# Nanobody edits against an Asp23/Gls24 family protein

The target is an Asp23/Gls24 family envelope stress response protein from Actinomycetes.

Target sequence: MSSDEAPDQAEAVATAVLAVPGVHSLHAGLLGEAATYLPGRRVNGVRLGADDCEVHVVLAWDVPVLETADRVRVAVEPLVAGPVHVTVEDLAPQADQP

Starting nanobody, numbered sequentially along the chain: QVQLQESGGGLVQPGGSLRLSCAASGSVSSIDFMGWYRQVPGKERELVATISDSGSTFFADSARGRFTISRGNAKNTVYLQMNNLKPEDTAVYYCWSLIIRVDVLRTWGQGTQVTVSS

All structures and outcomes here are computed, and none comes from a binding measurement.

1. D53S, in CDR2, comes out behind the starting design in the prediction. The binder's Asp53 has no lasting contact with the target, yet with serine the complex cannot be modelled reliably. The contacts do not explain this, and the starting design stays.

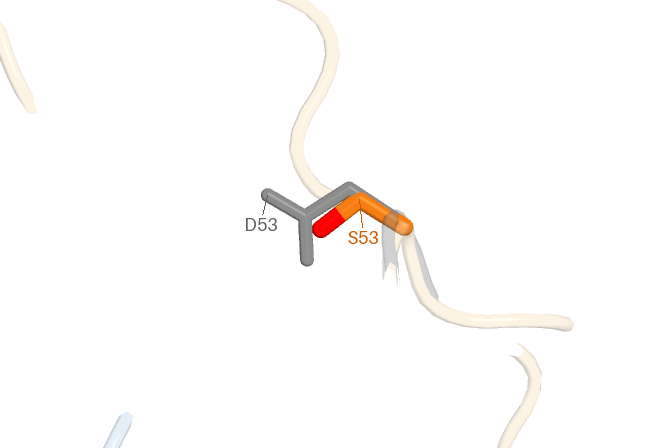
D53S, with no target residue near enough to draw; in the close-ups, old side chains are gray, new ones orange and target residues blue. The close-ups each come from a single predicted structure, whose polar contacts are dashed; the description keeps to bonds found in a majority of the models.

2. With F59R in CDR2 and L105D in CDR3, computed binding goes up sharply. Phe59 had no stable contact, whereas Arg59 forms a salt bridge and a backbone hydrogen bond with the target's Glu5. The binder's Phe58 now reaches the target's Glu5 and Asp8, and its Phe33 reaches Ala12, although its Thr50 loses a hydrogen bond to the backbone of Pro78. Position 105 makes no lasting contact before or after. The charge pairing is a plausible cause, but neither edit is tested alone. Both carry forward.

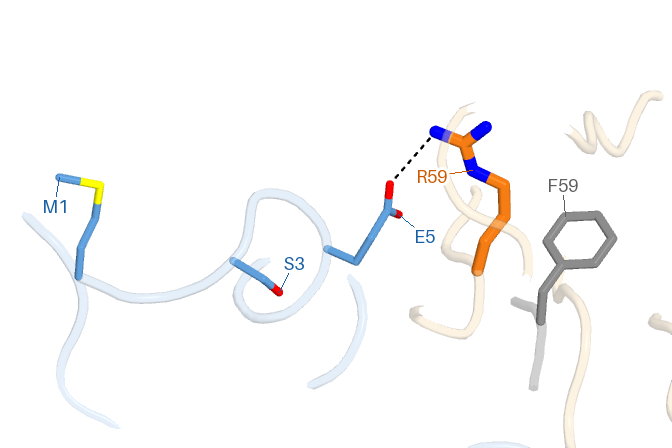
F59R with the target's Met1, Ser3 and Glu5.

3. The CDR3 pair I100L and R106M is predicted to be harmful. Ile100 lies against the target's Ala16, Ala19, Val20 and Ala75; leucine, branching farther from the backbone, reaches Thr15 but leaves Val20 and Ala75. Met106 keeps the target's Pro78 but gives up Arg106's contact with Val74 and its salt bridge to Glu77. Either edit could account for the loss.

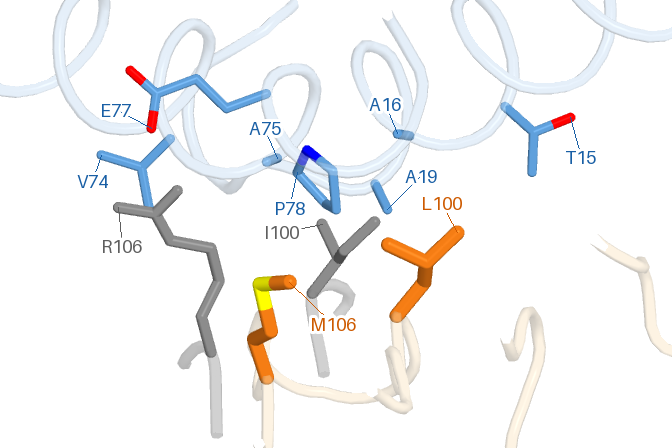
I100L and R106M with the target's Thr15, Ala16, Ala19, Val74, Ala75, Glu77 and Pro78.

4. T57N, in CDR2, is predicted to be harmless, but no improvement. Thr57 only grazes the target's Glu5 and Asp8, and asparagine grazes just Asp8, so little seems to depend on this peripheral side chain. Threonine stays.

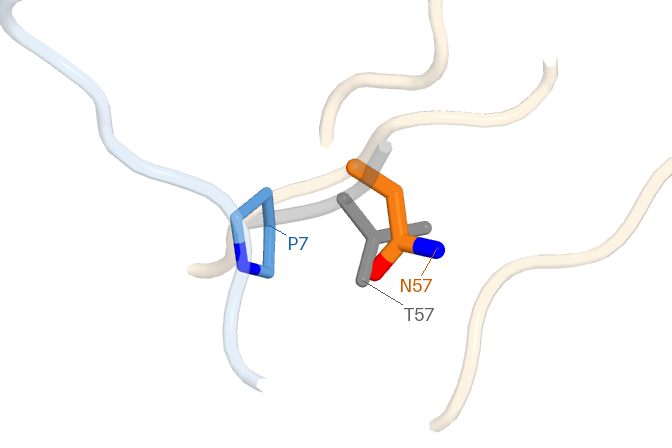
T57N beside the target's Pro7.

5. Computed binding goes down steeply with D103W in CDR3. Asp103 only brushes the target's Arg71 in this model, and tryptophan finds no stable partner. Losing a negative charge near the arginine, or adding so much bulk, may be the cost. The binder's framework Tyr37 gains contacts with the target's Glu77 and Pro78, but it does so in mutants 3 and 4 as well, so these say little about the outcome.

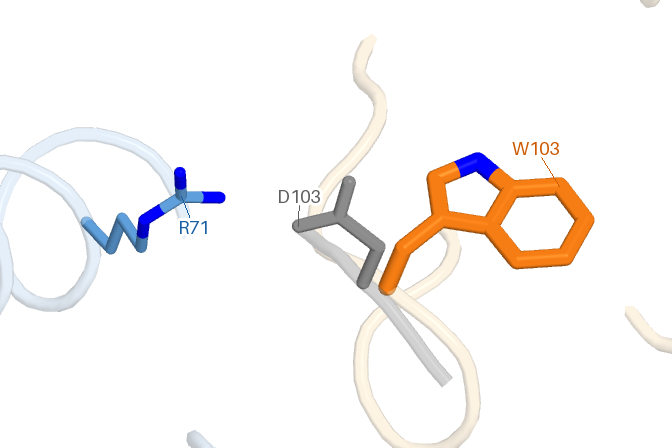
D103W near the target's Arg71.

6. Combining F33L in CDR1 with W96V in CDR3 puts the mutant far behind in the prediction. Phe33 rests on the target's Ala12 and Leu79, and Trp96 on its Pro78. With both rings replaced by smaller aliphatic groups, no dependable binding arrangement emerges, perhaps because this nonpolar surface is left poorly covered.

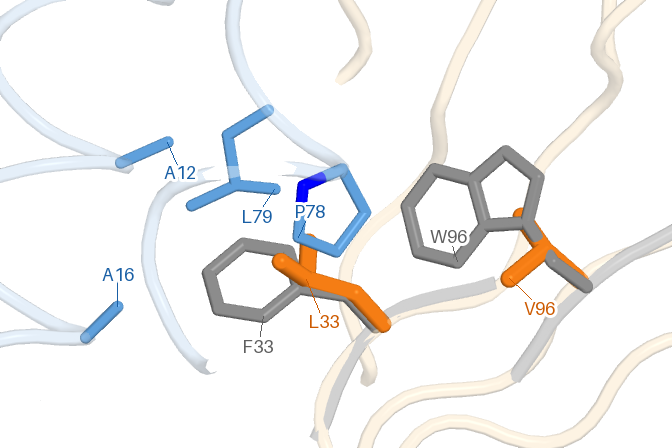
F33L and W96V laid onto the earlier design's pose, with the target's Ala12, Ala16, Pro78 and Leu79.

7. F58Y in CDR2 and V104N in CDR3 are together predicted to be very harmful. Phe58 spans the target's Glu5, Asp8, Gln9, Ala12 and Leu79, while Val104 nestles among its Val20, Arg71, Val74 and Ala75. The mutant cannot be placed with confidence. Each edit adds a polar group that could be costly to bury, and their effects cannot be separated.

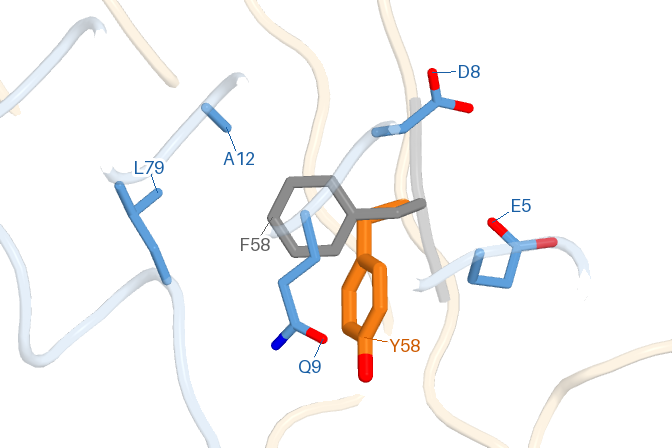
F58Y laid onto the earlier design's pose, with the target's Glu5, Asp8, Gln9, Ala12 and Leu79.

8. When F58R is paired with D103N, computed binding goes down a long way, and the modelled complex is unreliable. Arginine might seem suited to the target's Glu5 and Asp8, but it replaces a ring that also covers Ala12 and Leu79. Asn103 meanwhile removes the negative charge near the target's Arg71.

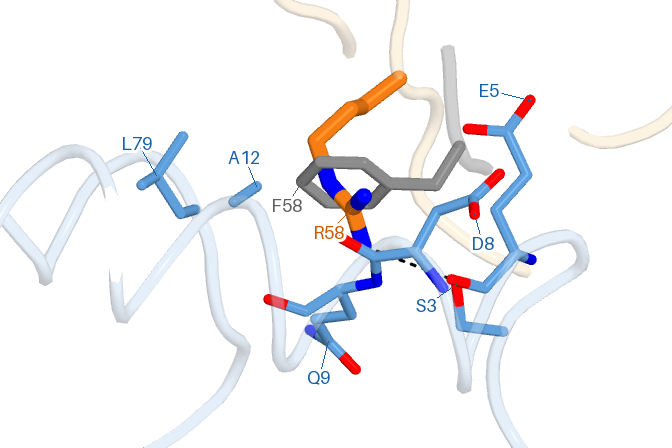
F58R with the target's Ser3, Glu5, Asp8, Gln9, Ala12 and Leu79.

9. R106L, in CDR3, comes out ahead in the prediction. Leucine keeps the contact with the target's Pro78 while giving up Val74 and the salt bridge to Glu77. The binder's Tyr37 now meets the target's Pro78 and hydrogen-bonds to the backbone of Val80, and its Leu47 meets Leu79, while its Leu98 leaves Pro78. The salt bridge appears dispensable, and a compact nonpolar side chain may let the framework settle better. Methionine made the same trade in mutant 3, which casts suspicion on I100L there. Leu106 joins Arg59 and Asp105 in the best design so far.

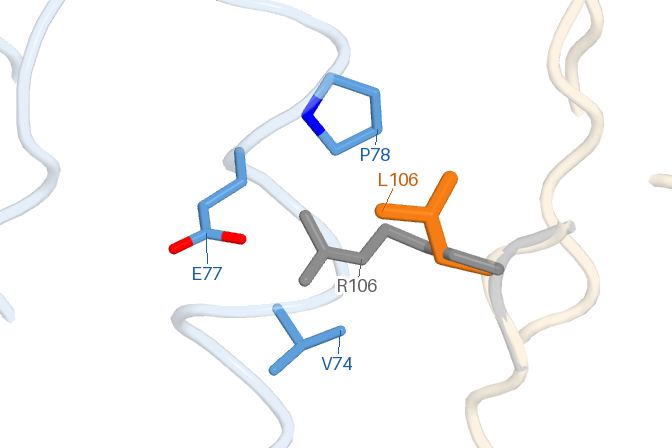
R106L with the target's Val74, Glu77 and Pro78.

10. F58Q is predicted to be strongly harmful. Glutamine contacts the target's Pro7, Asp8 and Gln9 but loses the ring's hold on Glu5, Ala12 and Leu79. The binder's Arg59 also loses its bonds to Glu5, and its Phe33 leaves Ala12. This single edit suggests that Phe58 both covers nonpolar surface and keeps its neighbours in position.

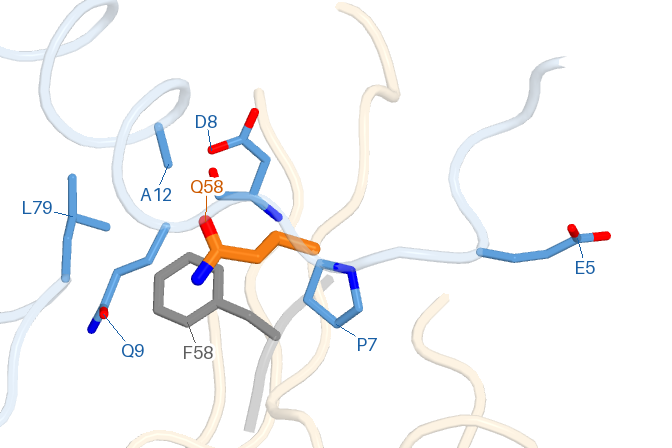
F58Q with the target's Glu5, Pro7, Asp8, Gln9, Ala12 and Leu79.

11. With F33L and W96T, computed binding goes down drastically, and no trustworthy complex results. The edits remove Phe33's ring from the target's Ala12, Ala16 and Leu79, and Trp96's from its Pro78. Threonine is more polar than the valine of mutant 6 but similar in size, so lost coverage could explain both outcomes.

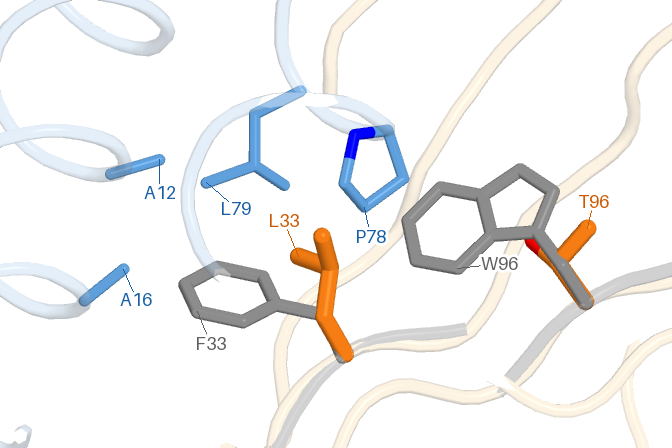
F33L and W96T laid onto the earlier design's pose, with the target's Ala12, Ala16, Pro78 and Leu79.

12. I100F falls far behind the best design so far in the prediction. Isoleucine fits among the target's Ala16, Ala19, Val20 and Ala75, whereas the phenylalanine mutant finds no convincing placement. Both side chains are hydrophobic, so shape probably decides: a flat, rigid ring may not fit where these helices meet.

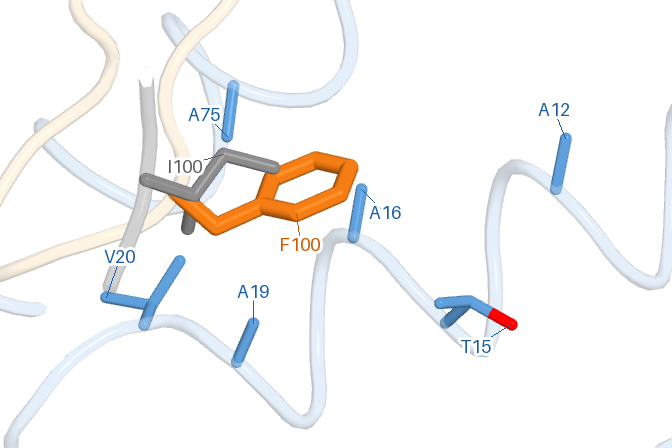
I100F laid onto the earlier design's pose, with the target's Ala12, Thr15, Ala16, Ala19, Val20 and Ala75.

13. The edit F33W is predicted to be harmful. Tryptophan retains the target's Ala12 and Leu79 but loses Ala16, which phenylalanine reaches. Aromatic character alone seems insufficient, and the larger ring may sit less snugly.

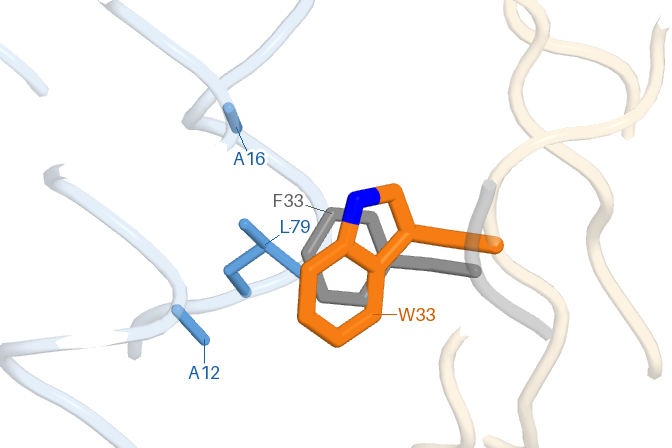
F33W with the target's Ala12, Ala16 and Leu79.

14. For L98G in CDR3, computed binding goes down markedly. Leu98 touches only the target's Ala75, yet without it the complex becomes uncertain. Glycine could leave a cavity and loosen the loop that presents the binder's Ile100 and Val104.

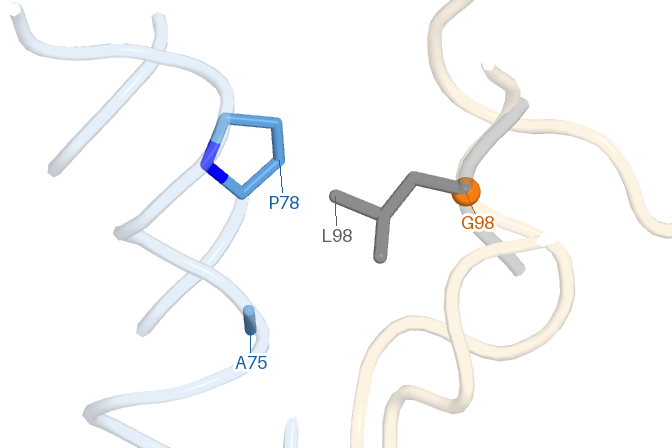
L98G laid onto the earlier design's pose, with the target's Ala75 and Pro78.

15. F58S with D103G comes out behind in the prediction. Serine merely skims the target's Glu5, Asp8 and Gln9, leaving Ala12 and Leu79. Glycine removes the salt bridge that Asp103 makes with the target's Arg71 in the best design so far. The binder's Thr50 and Trp96 pick up Leu79, and its Leu98 regains Pro78, which may soften the loss.

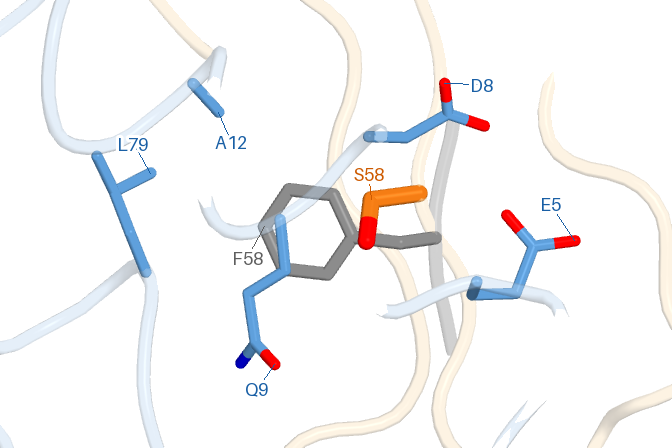
F58S with the target's Glu5, Asp8, Gln9, Ala12 and Leu79.

16. Together, F33I and L98I are predicted to be highly harmful. Ile98 keeps the target's Ala75 and adds Pro78, but Ile33 loses Ala12 and scarcely reaches Ala16 and Leu79. The binder's Phe58 also slips off Glu5, Ala12 and Leu79. The contacts point toward position 33, though neither edit is isolated.

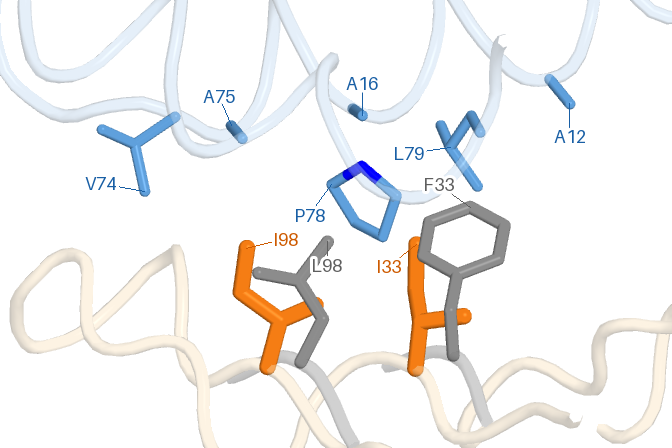
F33I and L98I with the target's Ala12, Ala16, Val74, Ala75, Pro78 and Leu79.

17. F58R with I100V lands far behind in the prediction, without a reliable model of the complex. As in mutant 8, a flexible, charged side chain replaces the ring over the target's Ala12 and Leu79. Valine also shortens the side chain that reaches its Ala16, Ala19, Val20 and Ala75. Either change could weaken the fit.

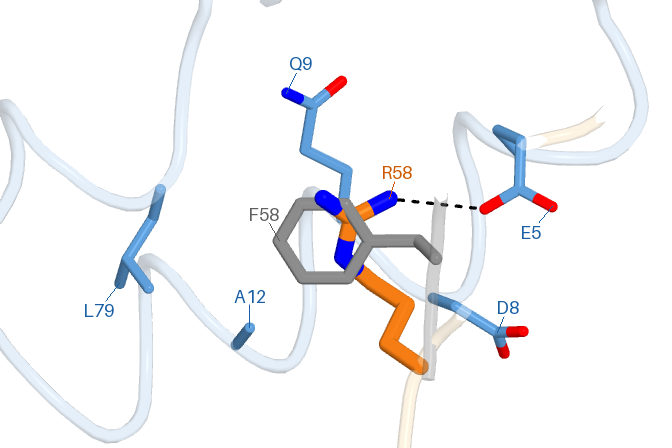
F58R with the target's Glu5, Asp8, Gln9, Ala12 and Leu79.

18. W96I sends computed binding down sharply, and the nanobody's placement becomes uncertain. Tryptophan offers the target's Pro78 a broad aromatic face, a common partner for proline, which isoleucine cannot supply. Since this edit stands alone, losing Trp96 might also have been enough to explain mutants 6 and 11.

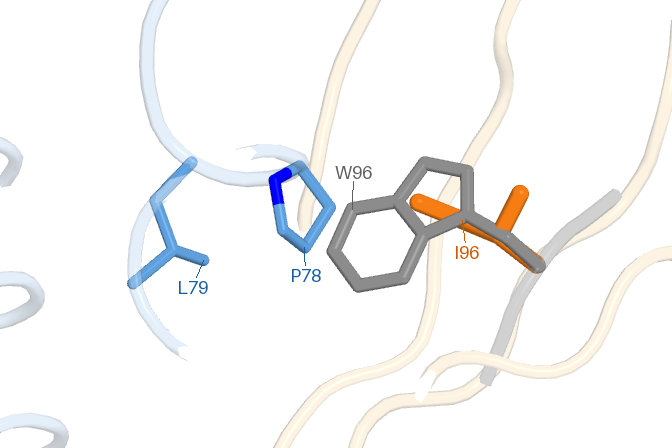
W96I laid onto the earlier design's pose, with the target's Pro78 and Leu79.

The best design overall is mutant 9, carrying F59R, L105D and R106L. It comes out far ahead of the start in the prediction, with a confidently modelled interface.

Final sequence: QVQLQESGGGLVQPGGSLRLSCAASGSVSSIDFMGWYRQVPGKERELVATISDSGSTFRADSARGRFTISRGNAKNTVYLQMNNLKPEDTAVYYCWSLIIRVDVDLTWGQGTQVTVSS

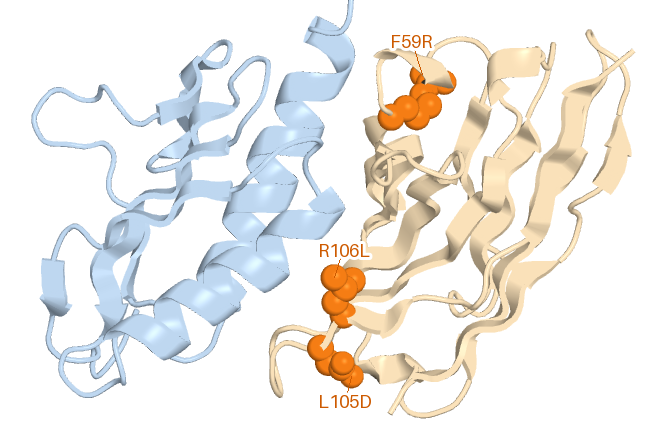
The final complex, with the target pale blue, the binder pale orange and side chains that differ from the start as orange spheres.

Against this target, the predictions favor closely fitted nonpolar side chains across its helices. The binder's Phe33 and Phe58 cover the target's Ala12 and Leu79, while Trp96 and Leu106 meet its Pro78, supported by the framework's Tyr37 and Leu47. The target's patch of Ala16, Ala19, Val20, Val74 and Ala75 suits the branched aliphatic Leu98, Ile100 and Val104, although Val104 is only changed alongside another edit.

Around that core, the predictions favor complementary charges: the binder's Arg59 at the target's Glu5, and its Asp103 at Arg71. A salt bridge to the target's Glu77 is unnecessary, with leucine preferred to arginine at binder position 106. They argue against small or polar replacements for Phe58, smaller side chains in place of Trp96, glycine at 98, and bulkier rings at 33, 100 or 103. Even a residue with no lasting contact, such as the binder's Asp53, may not be free to change.